Engineer: The target is a DUF3240 domain-containing protein from Betaproteobacteria.

Target sequence: MPDDSPAPGLVLLTLVVPVDLEEALSDLLLRAPDLAGFTVVAAEGHGTSVALVEPAERVRGYARRVYVQTVAQRARADALLAAIRAALPHANLYFWMTPVLAGGRLA

Starting antibody Fv, with VH and VL each numbered sequentially: VH: QVQLQESGPGLVKPSETLSLTCTVSGFSVSRANWHWVRQAPGKGLEWLGVINSAGYTNYNTPFTSRLTISVDTSKNQFSLKLSSVTAADTAVYYCARLHRRPLLHWGQGTLVTVSS VL: EIVLTQSPDFQSVTPKEKVTITCRASQSVSFFLHWYQQKPDQSPKLLIKHISELQSGIPSRFSGSGSGTDFTLTINSLEAEDAATYYCQQKLKSPRTFGQGTKLEIK

Folding the sequences together gives this model.
């Protein structure tokens, strides 16, 4: 097969979201144009960089968080991050992007 | 069509636990975020808390030590328990789905009176 | 905690008049500001989501505007059935908070 130069492509954008901001973020994502969807995954935040905010978090020693994940072209993911930053300027959300080699419906 | 109906005792004694259930029909309880809101007689609305679709809860600060919200998927219900009640907890209690288009739903509300 | 202050607390109004209710937030709520109507012995009913998004089935005489910290609900030509208590709500940060309410009565 010919070797093709990679173009900016699909990424998995993952946001680590405190439970109290999940609804606000979901509302923002649902209003975003052309976004196909997102997935919410339960997660636990451990380590010294994770702020323990609720009393229950301080008792159990870790933070409950949700991952909000969406697959999008890199440029769209960047635009989503800018929109999140504009709408939630003081929300200290953690994020990363992972390359997606391929994605789609099997049927 | 989604419908929410609160149920539970209308009278609770001081220091006991207020326990209410919201029965959900027309939608899976495991697929949305569910809220409790109350309203003392003649007063405004007070948000109590939420349980999200992942099972995580977030409670209004004054209630963090007394409030538990939980889900029973086998009965398609979610519930509220408020411990150590006083007369100040007398209110109409509403269950609600306040998240996501297309639907916003409130239950009809149930009055809970805290009295000896 | 984000405090929402409505004005006025109470207003006696004449049918066909334009009515304006304000909601001021103690800090920015971005666009996460909603308006509810509650008639006596009824559950609250969502009128407007995200400042200005009129909900299905709500008469077009209702409108919302504002940004950041200052928001307004307007009833352009009051009907007798609009006698109710109106609440603003913010859904940006925990705890979710409501304004203290504005009661409208018909003269």

All structures and binding effects discussed here are computed, not measured in a laboratory.

The first candidate combines VH Thr57Gly with VL Leu92His. How does it compare with the starting template?

Analyst: It gives a large predicted loss. VH Thr57 only grazes target Val19, while VL Leu92 rests against target Leu88. Glycine may loosen CDR-H2, and a polar histidine may spoil the leucine pairing, but the candidate has no reliable pose and the two effects cannot be separated. Neither change is kept.

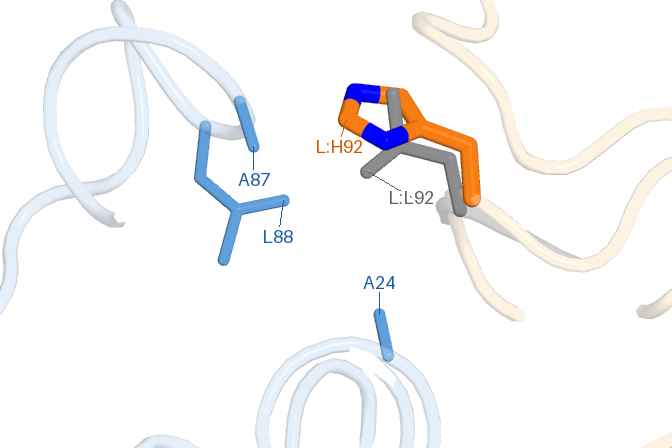
VL Leu92His near target Ala24, Ala87 and Leu88, with the old side chain in gray, the new one in orange and target residues in blue. These views use one predicted model apiece and draw its polar contacts as dashes; the text counts only contacts that most of the models share.

Engineer: What about VH Asn58Tyr, in CDR-H2?

Analyst: That is predicted to be neutral. The asparagine lightly touches target Val19 and Asp20, and the tyrosine lies against Asp20. The larger ring apparently brings no net advantage, so the template keeps asparagine.

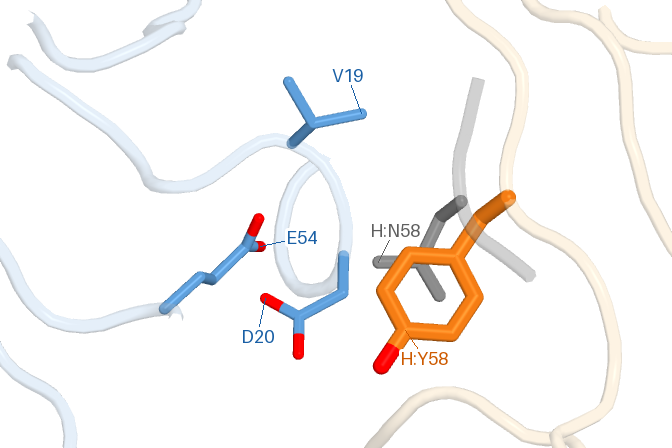
VH Asn58Tyr with target Val19, Asp20 and Glu54.

Engineer: And VL Lys91Asp, in CDR-L3?

Analyst: Predicted affinity decreases sharply. The lysine forms a salt bridge with Asp27 on a target helix, and with aspartate the complex cannot be placed with confidence. The likely cause is that an attraction becomes a repulsion between acids. Lysine stays.

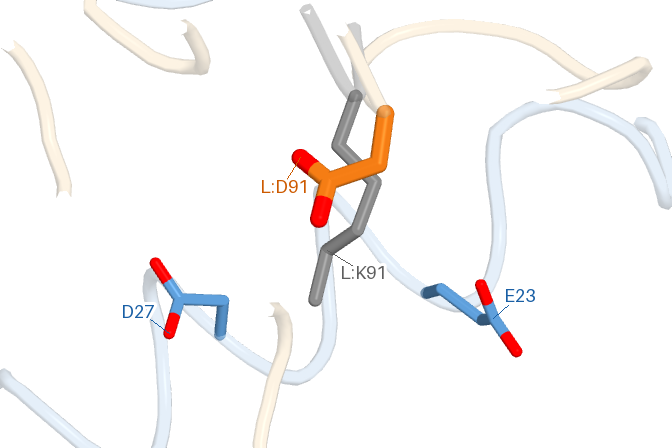
VL Lys91Asp with target Glu23 and Asp27.

Engineer: How does VH Tyr56Thr fare?

Analyst: It is predicted to be deleterious here. This CDR-H2 tyrosine lies across target Val19, Ala42 and Arg64 and hydrogen-bonds to the backbone of Ala43. Threonine probably covers less of that surface, though the candidate's pose is too uncertain to show it. The template is unchanged.

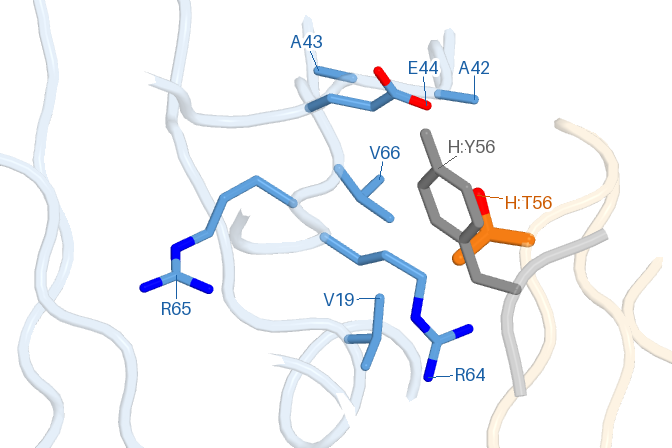
VH Tyr56Thr with target residues including Val19, Ala42, Ala43 and Arg64.

Engineer: What does VH Arg101Gly do in CDR-H3?

Analyst: It brings a predicted gain, and this candidate becomes the template. Neither residue holds a consistent contact with the target, so contacts do not explain the result. Glycine might let the loop settle more comfortably, but that is conjecture.

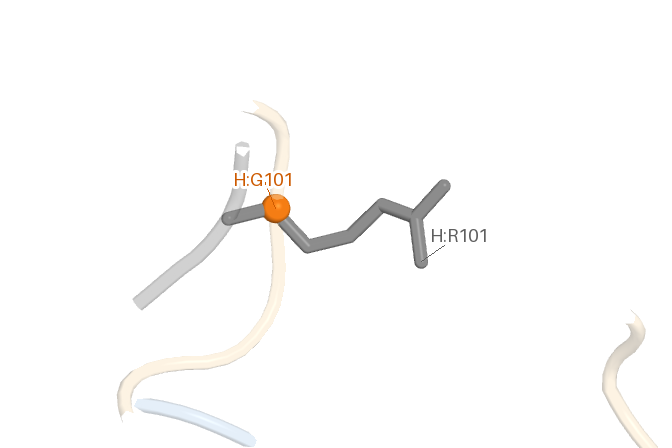
VH Arg101Gly, with no target residue near enough to be drawn.

Engineer: What about VL Phe32Gln, in CDR-L1?

Analyst: That is predicted to be strongly deleterious. The phenylalanine sits against target Ala24 and Leu88, and no dependable pose emerges with glutamine. A flexible, polar amide is presumably a poor substitute for a ring on this nonpolar patch, and the template retains phenylalanine.

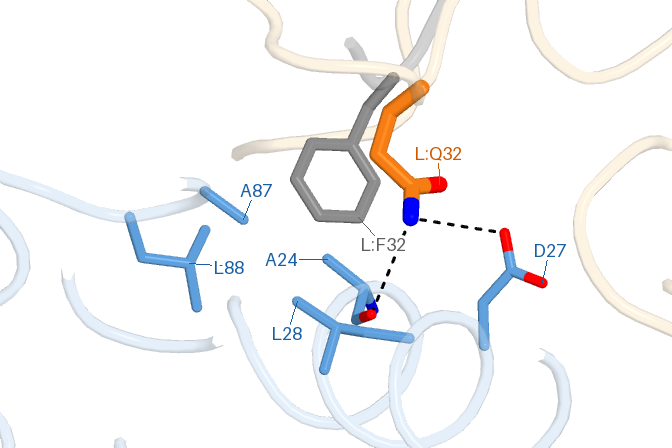
VL Phe32Gln with target Ala24, Asp27, Leu28, Ala87 and Leu88.

Engineer: And VL Arg96Leu, in CDR-L3?

Analyst: Predicted affinity is about the same. The arginine makes a salt bridge with target Glu23 and a hydrogen bond to the backbone of target Asp20, whereas leucine only brushes Glu23. Elsewhere, VH Asn58 and the backbone of VH Thr57 gain hydrogen bonds to target Arg64, and VL Lys93 settles against target Asp20. These may offset what is lost. The change is not carried forward.

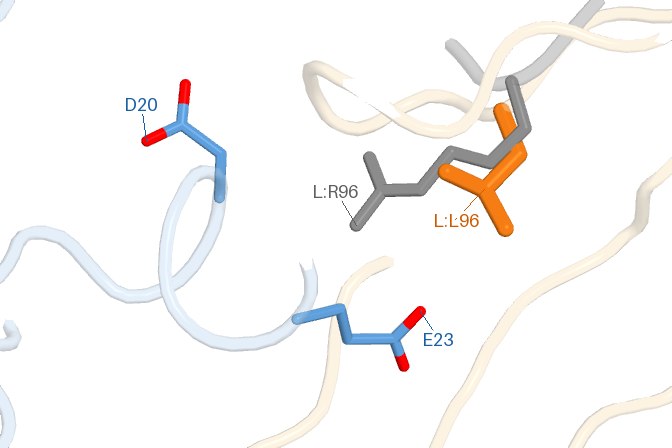
VL Arg96Leu with target Asp20 and Glu23.

Engineer: What happens when VH Tyr56Thr comes with VL Ser94Ala?

Analyst: Predicted affinity increases, and both changes enter the template. The threonine only skims target Val19, Ala42, Arg64 and Val66, where tyrosine fits closely, and lacks its hydrogen bond to Ala43. In CDR-L3, alanine keeps serine's contact with target Asp20 and adds a hydrogen bond between their backbones. The VH Thr57 backbone also bonds to target Arg64, VH Asn58 bonds to target Asp20, and VL Lys93 meets target Leu21, while VL Phe31 loses target Arg31.

Since VH Tyr56Thr alone is a predicted loss, the alanine or the combination may let the Fv seat differently. However, the alanine never appears as a lone change, and the template now carries VH Gly101, so the credit remains uncertain.

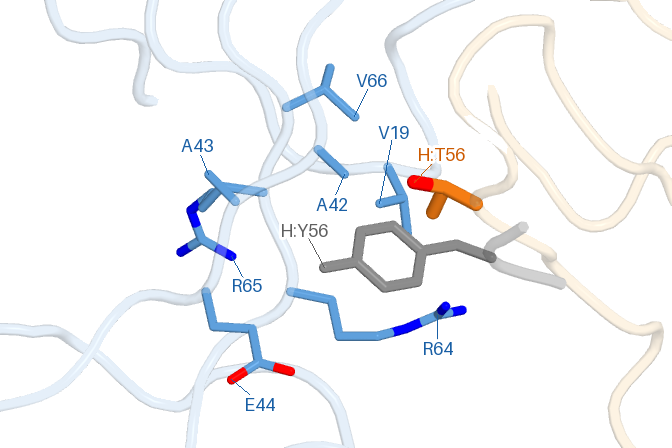
VH Tyr56Thr with target residues including Val19, Ala42, Arg64 and Val66.

Engineer: How does VH Asn58Ser do on this template?

Analyst: It gives a predicted loss and is dropped. The asparagine now rests on target Val19 and hydrogen-bonds to Asp20. Serine keeps the bond but loses the Val19 contact, suggesting that reach matters here. VL Phe31 regains target Arg31, evidently without making up the difference.

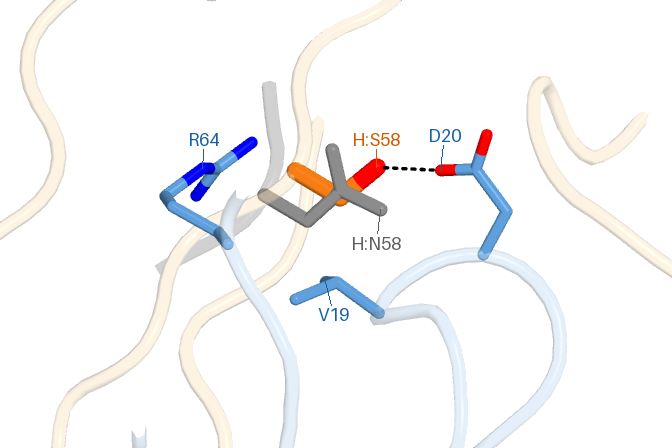
VH Asn58Ser with target Val19, Asp20 and Arg64.

Engineer: What about VL Lys91Arg?

Analyst: It is predicted to be neutral, so lysine stays. In this template the lysine's salt bridge is with target Glu23, and arginine makes the same pairing. Together with the aspartate result, this suggests that positive charge matters more than which side chain supplies it.

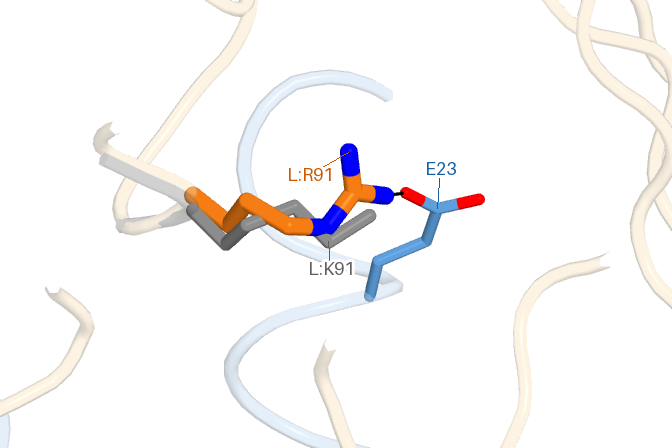
VL Lys91Arg with target Glu23.

Engineer: And VL Lys93Arg, in the same loop?

Analyst: Predicted affinity holds roughly level. The lysine touches target Leu21 and forms a salt bridge with target Glu54. Arginine keeps Leu21 but lies against target Asp20 and pairs with that acid instead. VH Asn58 loses its hydrogen bond to Asp20, while VL Phe31 regains target Arg31. It looks like an even trade, and the template stands.

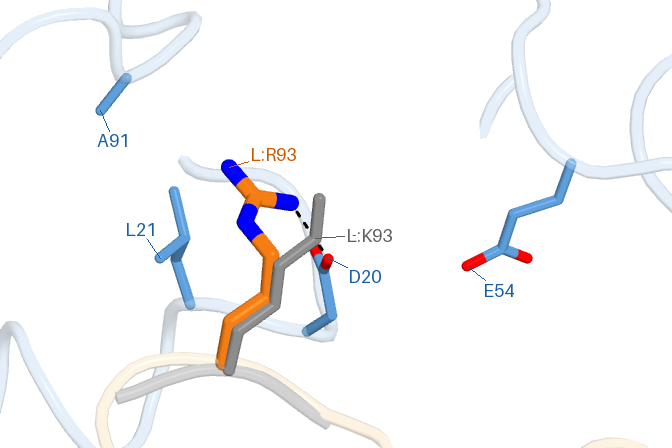
VL Lys93Arg with target Asp20, Leu21, Glu54 and Ala91.

Engineer: What does VH Asn33Leu do in CDR-H1?

Analyst: It causes a large predicted loss. The asparagine hydrogen-bonds to target Glu22 and Glu23 and fits against the latter. Leucine makes only glancing contact with them, and the bond from VH Asn58 to target Asp20 also disappears. Though similar in size, leucine has no side-chain donor, which these acids appear to need. Asparagine is retained.

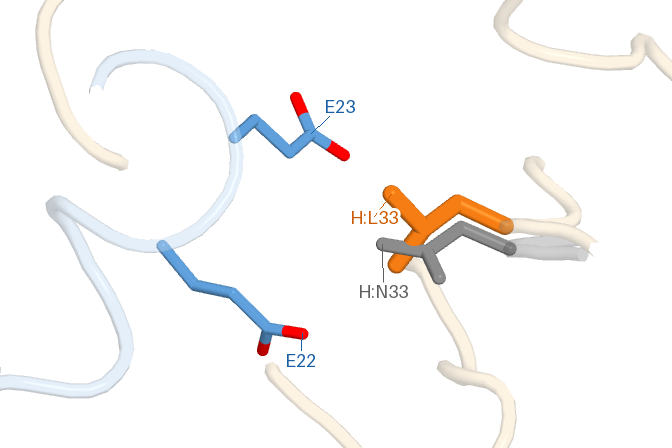
VH Asn33Leu with target Glu22 and Glu23.

Engineer: How about nearby VH His35Tyr?

Analyst: Predicted affinity decreases, so histidine stays. Both residues hydrogen-bond to target Glu23, and tyrosine also presses against it. However, VH Asn33 loses its close fit with Glu23 and its bond to target Glu22. The bigger ring may be gaining contact at its neighbor's expense.

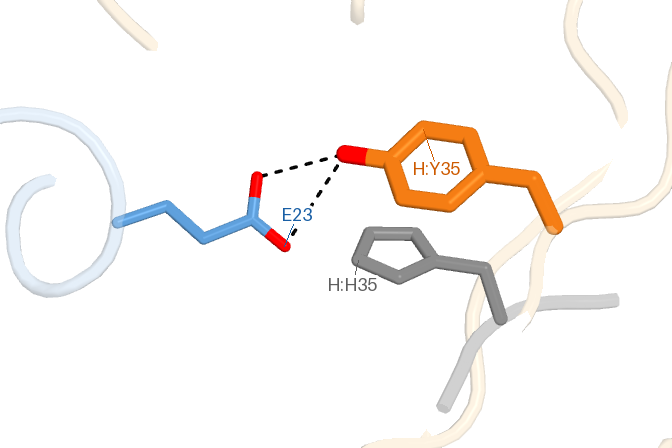
VH His35Tyr with target Glu23.

Engineer: What comes of VH Leu98Ile together with VL Phe31Arg?

Analyst: The pair is predicted to be strongly deleterious and is set aside. VH Leu98, in CDR-H3, leans on target Glu23, and VL Phe31, in CDR-L1, covers target Leu28 and Ala87. Arginine may suit that nonpolar patch poorly, especially near target Arg31, and isoleucine's branching may disturb the fit. With no trustworthy pose and no separate results, neither change can be singled out.

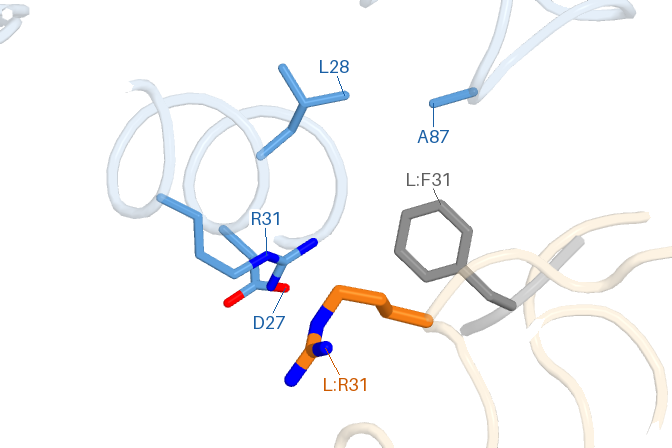
VL Phe31Arg with target Asp27, Leu28, Arg31 and Ala87.

Engineer: And VL Phe32Val with VL His50Lys?

Analyst: Predicted affinity falls steeply, and the template stays as it is. VL Phe32 contacts target Ala24, Asp27 and Leu88, while VL His50, in CDR-L2, nestles against target Asp27 and Arg31 and hydrogen-bonds to both. Valine may leave a gap, and lysine may repel Arg31. The candidate's pose is unresolved, and either change or both could be responsible.

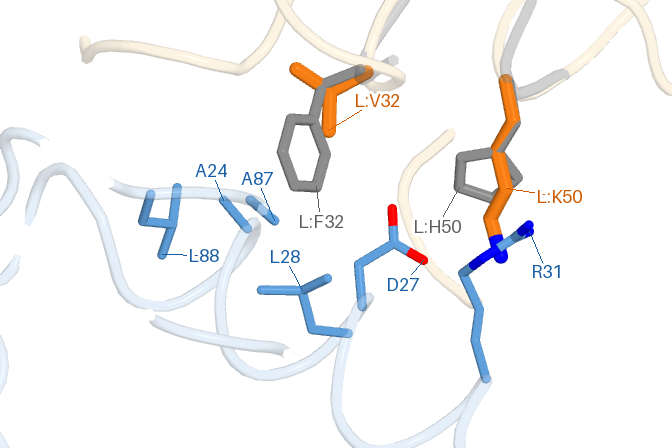
VL Phe32Val and VL His50Lys laid onto the template's pose, with target Ala24, Asp27, Leu28, Arg31, Ala87 and Leu88.

Engineer: What about VL Arg96Ser?

Analyst: It is predicted to be beneficial and joins the template. Serine has no lasting target contact, giving up arginine's packing and salt bridge with target Glu23 and its bond to the Asp20 backbone. VL Phe31 regains target Arg31, and VH Asn33 loses its packing against Glu23 but keeps its hydrogen bonds. These contacts do not readily explain the gain. Since leucine is neutral on an earlier template, arginine's bonds seem dispensable, and a small polar residue may ease crowding.

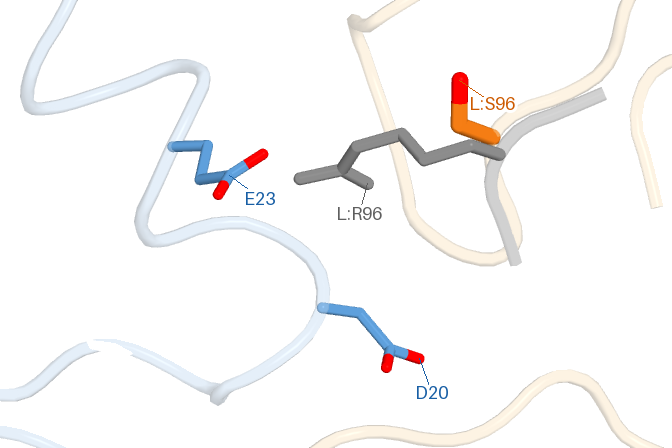
VL Arg96Ser with target Asp20 and Glu23.

Engineer: Which candidate ranks highest overall?

Analyst: The one carrying VH Tyr56Thr, VH Arg101Gly, VL Ser94Ala and VL Arg96Ser. It shows a large predicted gain over the start, and its interface is modelled with confidence.

Its sequence: VH: QVQLQESGPGLVKPSETLSLTCTVSGFSVSRANWHWVRQAPGKGLEWLGVINSAGTTNYNTPFTSRLTISVDTSKNQFSLKLSSVTAADTAVYYCARLHRGPLLHWGQGTLVTVSS VL: EIVLTQSPDFQSVTPKEKVTITCRASQSVSFFLHWYQQKPDQSPKLLIKHISELQSGIPSRFSGSGSGTDFTLTINSLEAEDAATYYCQQKLKAPSTFGQGTKLEIK

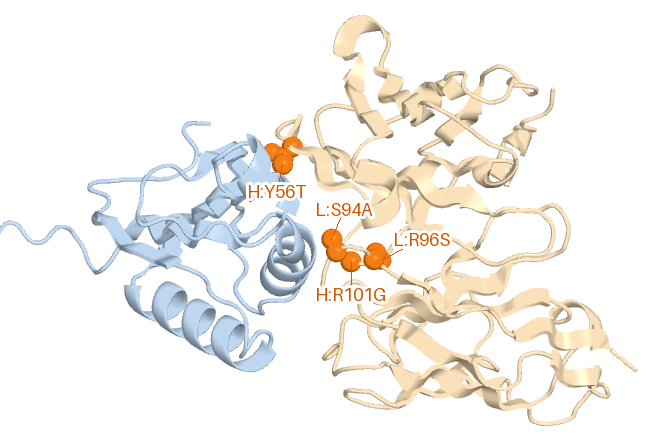
The whole final complex, with the target in pale blue, the binder in pale orange and side chains that differ from the start as orange spheres.

Engineer: So what does this target want from a binder?

Analyst: The predictions favor well-fitted polar partners for its acidic stretch. VH Asn33, His35 and Asn52 supply hydrogen bonds around target Glu22 and Glu23, with lysine or arginine at VL 91 providing a salt bridge. VH Asn58 and the VL Ala94 backbone hold target Asp20.

They also favor aromatic rings at VL 31 and 32 over target Ala24, Leu28, Ala87 and Leu88, with the clearest evidence at VL 32. Alongside, VL His50 bonds to target Asp27 and Arg31, and VL Glu53 pairs with that arginine. Small residues are favored at VH 101 and VL 96, while threonine at VH 56 is supported only in company with VL Ala94.

The predictions argue against an acid at VL 91, a nonpolar residue at VH 33, a bulkier ring at VH 35, a shorter side chain at VH 58, and removing the CDR-L1 rings.